The target is the type 12 methyltransferase from Clostridium.

Target sequence: MYFDYVAKEWDTPRRIERAKIISKEISRSIDNIEIKSAMEFGCGTGLISLNLVNKFKNITLIDNSEEMIQIVNKKISECDFQNIKSICDNITDMKINDTYDVIYSSMSLHHIVNVKKVLNKLYYSLNSDGVLCIVDLNEENGRFHKNEEDFNGHNGFNQQWLKEVVEEVGFKSVKSRTFYNGRKNIDGEEVPYSLFILSALKEDRGYLIEV

Starting minibinder sequence: GSDDDDDDDDDGLTPSERAERRLRNEFSQLRFEIKLAAIMLAHLIKKRNGGDGDDDDDDDDDDAIDDAMHKLMDLIFRLAAVALKMREQRAQQQ

Nothing here has been measured: the structures and the outcomes alike come from computational prediction.

Q: What happens when the binder's first helix takes the substitution serine 28 to alanine?

A: Predicted affinity stays about the same, so the starting design remains the current lead. Ser28 hydrogen-bonds to the backbone of target Cys79 and Asp80 and rests against Phe81 in the same loop. Alanine has no hydroxyl and keeps only the Phe81 contact, while binder Gln29 picks up target Asn54. The hydrogen bonds appear to be dispensable.

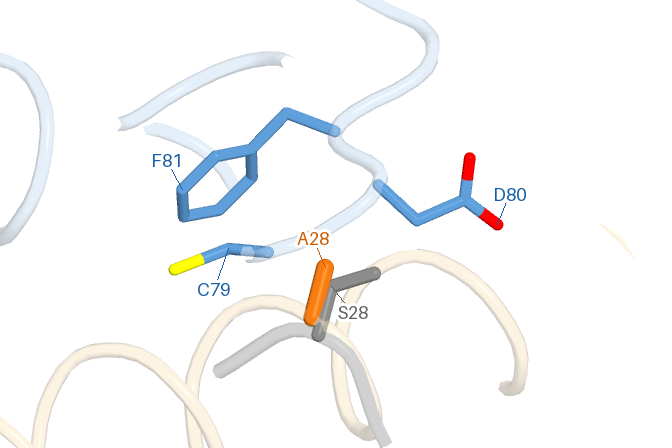
Serine 28 to alanine, with the old side chain in gray, the new one in orange, and target Cys79, Asp80 and Phe81 in blue. Throughout, dashed lines are the polar contacts of just the one model drawn; a bond that most other predictions lack is treated as absent in the text.

Q: How does methionine 40 to phenylalanine, further along that helix, fare?

A: The design ranks lower and is dropped. Either side chain touches target Pro13, but binder Ile39 now loses target Ile16, and binder Phe32 loses target Asn51. In this setting, a rigid ring may be harder to accommodate than flexible methionine.

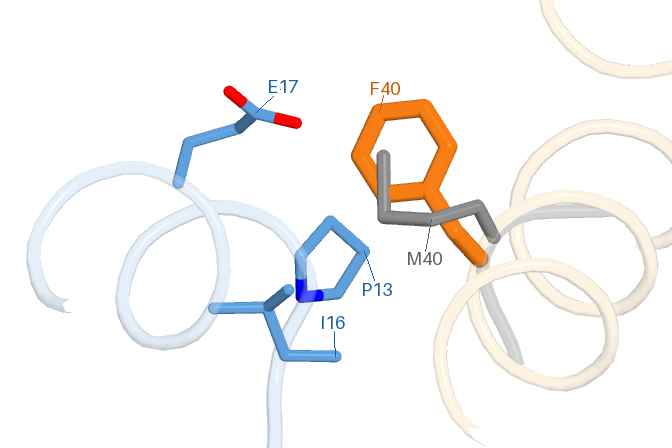
Methionine 40 to phenylalanine, with target Pro13, Ile16 and Glu17.

Q: What about lysine 35 to arginine together with histidine 43 to methionine, both on the first helix?

A: The pair brings a predicted loss and is not kept. Binder Lys35 forms a salt bridge with target Glu78, whereas arginine, despite its matching charge, only grazes target Glu78 and Phe3. Met43 touches target Pro13 as histidine does. Binder Gln29 gains a hydrogen bond to the backbone of target Asn51, but binder Phe32 and Ile39 lose target Asn51 and Ile16, respectively. Neither substitution can be blamed alone.

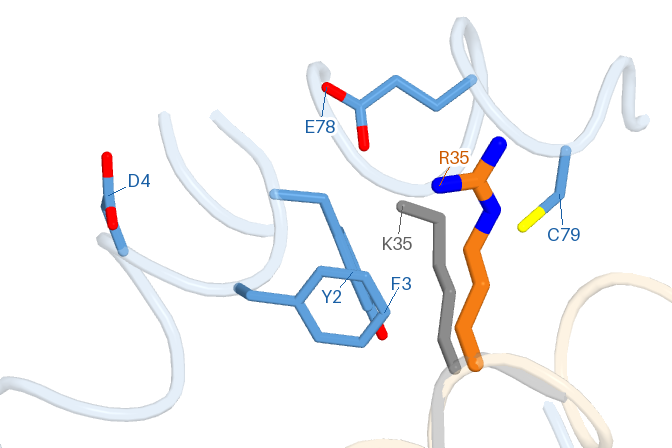
Lysine 35 to arginine, with target Tyr2, Phe3, Asp4, Glu78 and Cys79.

Q: What does serine 28 to methionine do?

A: This design is predicted to bind more weakly, so serine stays. Methionine lies against target Asp80 and Phe81 and gives up the hydrogen bonds to the target backbone. Since alanine sheds those bonds at no clear cost, the likelier problem is bulk so close to the loop.

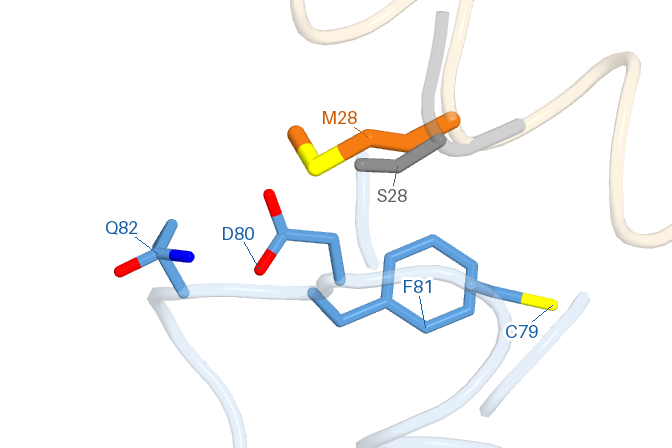
Serine 28 to methionine, with target Cys79, Asp80, Phe81 and Gln82.

Q: How does the design respond to phenylalanine 32 to leucine, on the first helix?

A: Predicted affinity decreases sharply, and the substitution is discarded. Binder Phe32 sits against target Leu50, Asn51 and Phe81. Leucine keeps Leu50 and Phe81 and trades Asn51 for target Lys75 and Cys79. Elsewhere, the backbone of binder Asp10 gains a hydrogen bond to target Lys57, and binder Ile39 loses target Ile16. Leucine is hydrophobic and still has neighbors, which suggests that the site needs the broad, flat face of an aromatic ring.

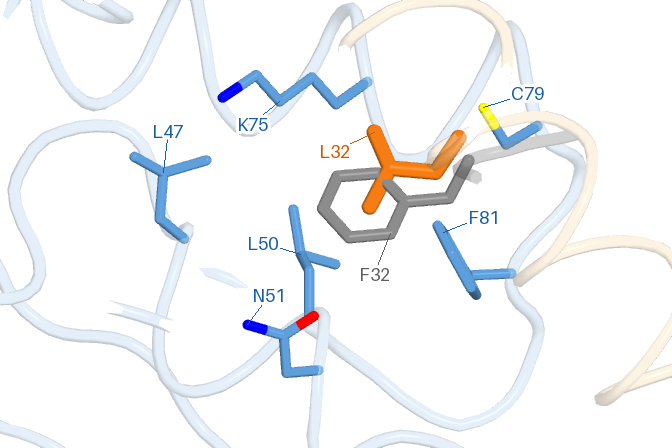
Phenylalanine 32 to leucine, with target Leu47, Leu50, Asn51, Lys75, Cys79 and Phe81.

Q: What follows from glutamate 26 to serine plus leucine 36 to isoleucine, on the same helix?

A: The ranking hardly moves, and neither is adopted. Binder position 26 only skims target Asn54 either way. Leu36 touches target Ile16 and Leu47, while isoleucine, which branches nearer the backbone, reaches only Ile16. Binder His43 gains a hydrogen bond to the backbone of target Asp11, and binder Ile39 loses target Ile16. These changes may be minor or may cancel.

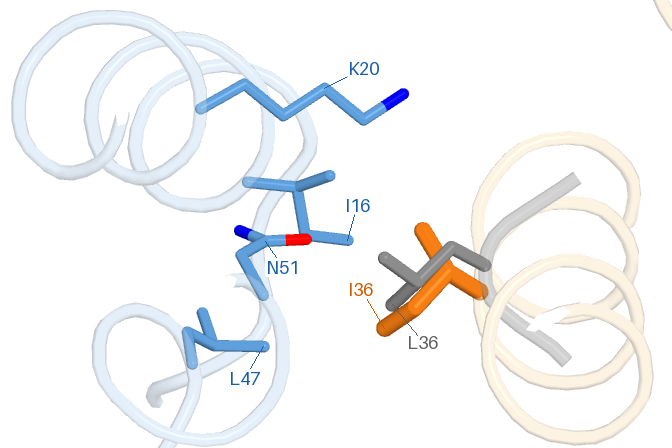
Leucine 36 to isoleucine, with target Ile16, Lys20, Leu47 and Asn51.

Q: And isoleucine 39 to histidine, one turn further on?

A: It underperforms in silico, so isoleucine stays. Binder Ile39 makes a hydrophobic contact with target Ile16. Histidine instead meets target Lys8 and hydrogen-bonds to the backbone of target Asp11. Binder Gln29 gains target Asn54, while binder Phe32 loses target Asn51. The new polar contact apparently does not repay the lost packing.

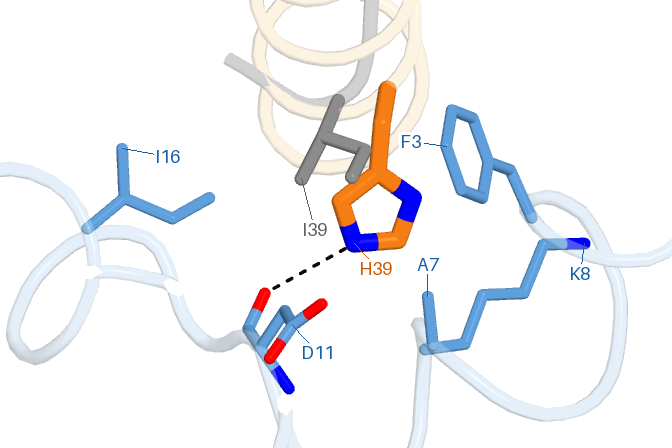
Isoleucine 39 to histidine, with target Phe3, Ala7, Lys8, Asp11 and Ile16.

Q: What is the effect of phenylalanine 32 to tryptophan?

A: The design is predicted to bind more tightly and becomes the current lead. Tryptophan keeps target Leu50 and Phe81, adds Leu47, Lys75 and Cys79, and hydrogen-bonds to target Asn51, which phenylalanine merely touches. Its larger ring system probably fills this mostly hydrophobic site more completely, with an indole NH to offer the polar edge.

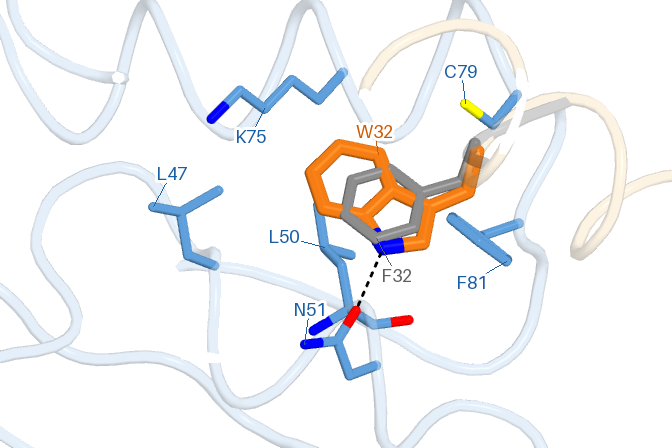
Phenylalanine 32 to tryptophan, with target Leu47, Leu50, Asn51, Lys75, Cys79 and Phe81.

Q: With Trp32 in the binder, how does asparagine 25 to lysine, earlier on the first helix, compare?

A: It ranks about level with the current lead and is not kept. In that lead, Asn25 leans on target Asn54. Lysine does too, and adds a hydrogen bond through its own backbone. Such a bond needs no particular side chain, so the positive charge seems to offer little.

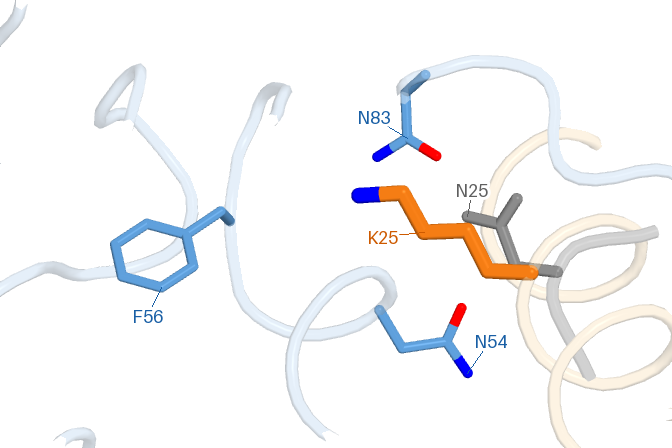
Asparagine 25 to lysine, with target Asn54, Phe56 and Asn83.

Q: What does lysine 71 to alanine do on the binder's second helix?

A: There is no clear predicted gain or loss, and lysine stays. Binder Lys71 lies near target Lys20, another positive charge. Alanine removes that pairing and makes no lasting contact with the target. Any repulsion is probably mild, since flexible lysines can turn away into water.

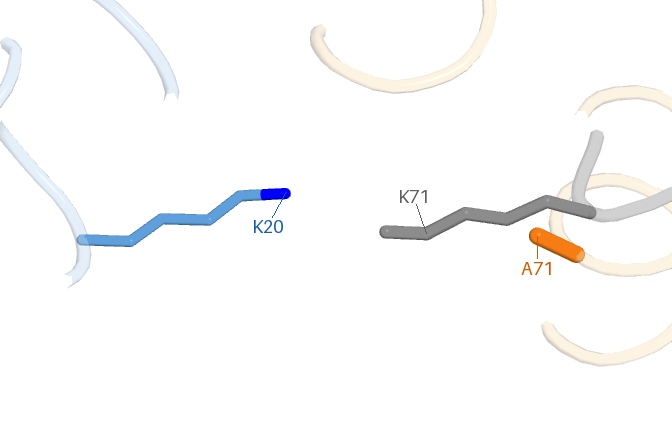
Lysine 71 to alanine, with target Lys20.

Q: How do phenylalanine 27 to methionine and histidine 43 to aspartate fare together on the first helix?

A: The design ranks higher, and both substitutions join Trp32 in the current lead. Binder position 27 has no consistent target partner before or after, and Asp43 touches target Pro13 as histidine does. Binder Arg31 even loses its hydrogen bond to the backbone of target Glu78. The contacts do not explain the predicted gain, and neither substitution can take the credit alone.

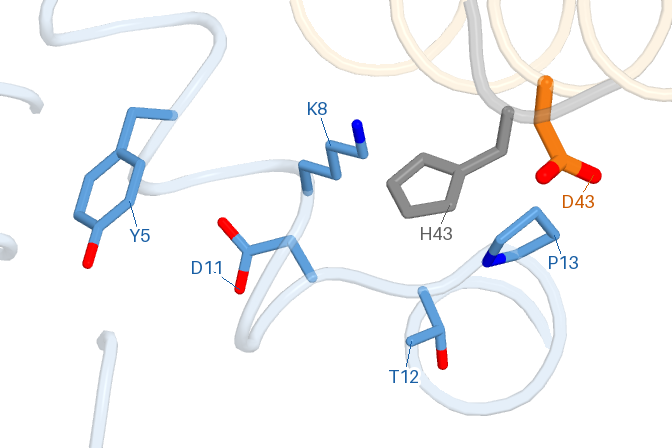
Histidine 43 to aspartate, with target Tyr5, Lys8, Asp11, Thr12 and Pro13.

Q: What happens when this lead takes tryptophan 32 to leucine?

A: The result is a large predicted loss, so tryptophan stays. Leucine still reaches target Leu50, Lys75, Cys79 and Phe81, but loses Leu47 and the hydrogen bond to Asn51. The binder settles differently on the target, and its Ile39 parts from target Ile16. Leucine now falls far behind both aromatic residues, strengthening the inference that a ring anchors this interface.

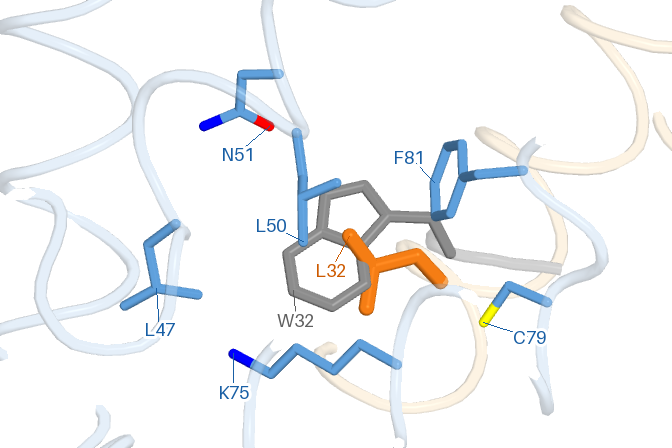
Tryptophan 32 to leucine, with target Leu47, Leu50, Asn51, Lys75, Cys79 and Phe81.

Q: What about lysine 35 to tyrosine combined with methionine 40 to phenylalanine?

A: Predicted affinity is essentially unchanged, and the current lead stands. Tyr35 gives up lysine's salt bridge to target Glu78 and its contact with Cys79. It instead lies against target Phe3, Ala7 and Lys75 and hydrogen-bonds to Asp11. Phe40 keeps methionine's contacts with target Pro13, Ile16 and Glu17, and binder Gln29 gains a hydrogen bond to target Asn54. Phe40 alone ranks lower in the starting design, so either tyrosine offsets it or the current lead accommodates it better.

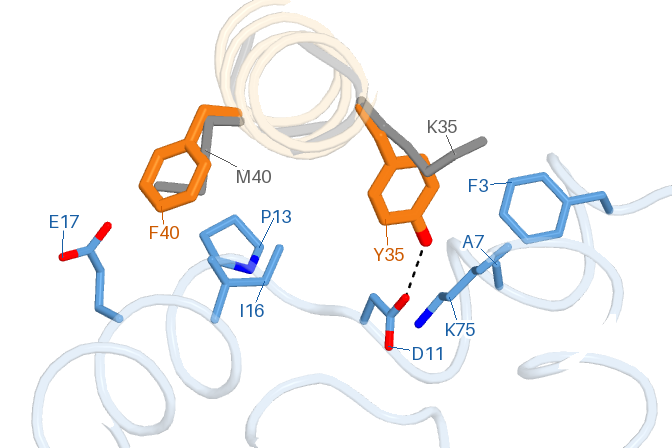
Lysine 35 to tyrosine and methionine 40 to phenylalanine, with target Phe3, Ala7, Asp11, Pro13, Ile16, Glu17 and Lys75.

Q: And if lysine 35 to tyrosine is paired with tryptophan 32 to phenylalanine?

A: This design performs on a par with the current lead in silico and is not adopted. Phe32 touches target Leu47, Leu50, Asn51, Cys79 and Phe81, but lacks tryptophan's hydrogen bond and its contact with target Lys75. Tyr35 again abandons the salt bridge, hydrogen-bonding to target Asp11 and touching Lys75. Since tryptophan outranks phenylalanine as a single substitution, tyrosine may be making up the difference, though it is not tested alone.

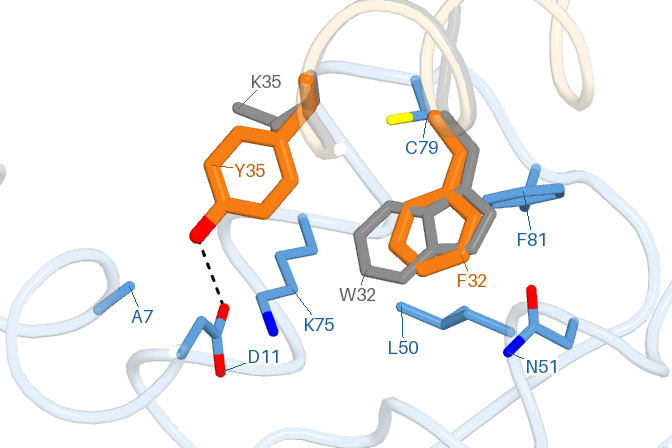
Tryptophan 32 to phenylalanine and lysine 35 to tyrosine, with target Ala7, Asp11, Leu50, Asn51, Lys75, Cys79 and Phe81.

Q: What comes of serine 28 to alanine alongside methionine 69 to arginine on the second helix?

A: The design ranks about the same, and neither substitution is carried forward. Binder position 69 makes no persistent contact with the target in either form. Ala28 keeps target Phe81 but loses serine's hydrogen bonds to the backbone of Cys79 and Asp80, while binder Arg31 gains one to the backbone of target Cys79.

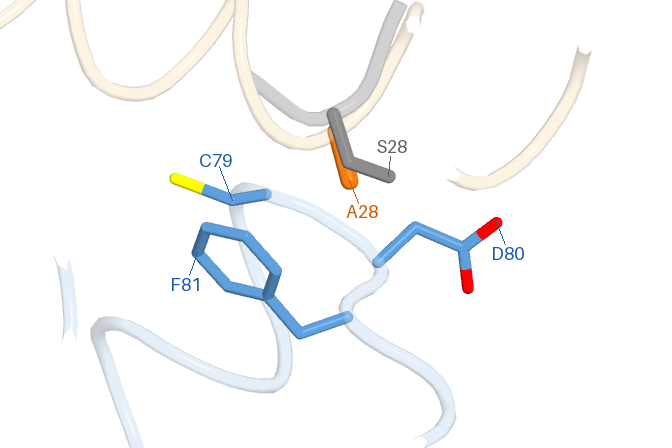
Serine 28 to alanine, with target Cys79, Asp80 and Phe81.

Q: How does serine 28 to alanine behave by itself in the current lead?

A: Predicted affinity holds steady, and serine stays. Again alanine retains target Phe81 and drops the hydrogen bonds, while binder Arg31 bonds to the backbone of target Cys79, perhaps compensating. The matching result suggests that Arg69 has little effect in the previous design.

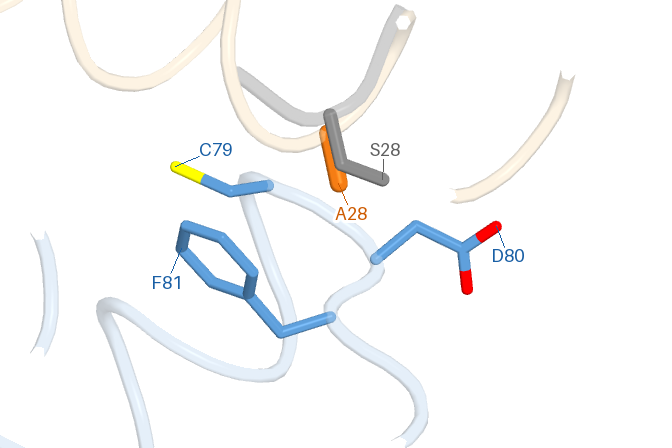
Serine 28 to alanine, beside target Cys79, Asp80 and Phe81.

The best design overall carries phenylalanine 27 to methionine, phenylalanine 32 to tryptophan and histidine 43 to aspartate. It ranks higher than the starting design, and its interface is predicted with confidence.

Final sequence: GSDDDDDDDDDGLTPSERAERRLRNEMSQLRWEIKLAAIMLADLIKKRNGGDGDDDDDDDDDDAIDDAMHKLMDLIFRLAAVALKMREQRAQQQ

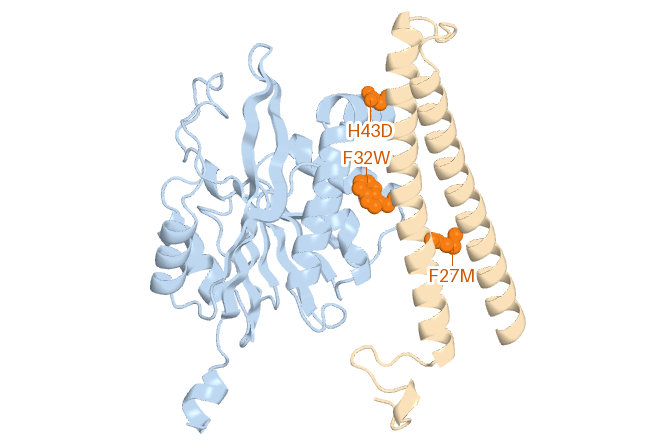
The final complex, with the target in pale blue, the binder in pale orange and the side chains that differ from the start as orange spheres.

The predictions favor a binder whose first helix presents a large aromatic residue at position 32 to target Leu47, Leu50, Lys75, Cys79 and Phe81. Tryptophan, which also hydrogen-bonds to target Asn51, is preferred. Binder position 28 suits a small residue, serine or alanine, beside the target loop. Hydrophobic side chains at binder positions 36, 39 and 40 cover the patch around target Pro13 and Ile16. At binder position 35, lysine pairs with target Glu78, and tyrosine is tolerated in the combinations tried. Binder Met27 and Asp43 are favored as a pair, for reasons that remain unclear.

The predictions argue most strongly against leucine at binder position 32. They also disfavor methionine at 28, histidine at 39, Arg35 combined with Met43, and phenylalanine at 40 as a lone substitution in the starting design.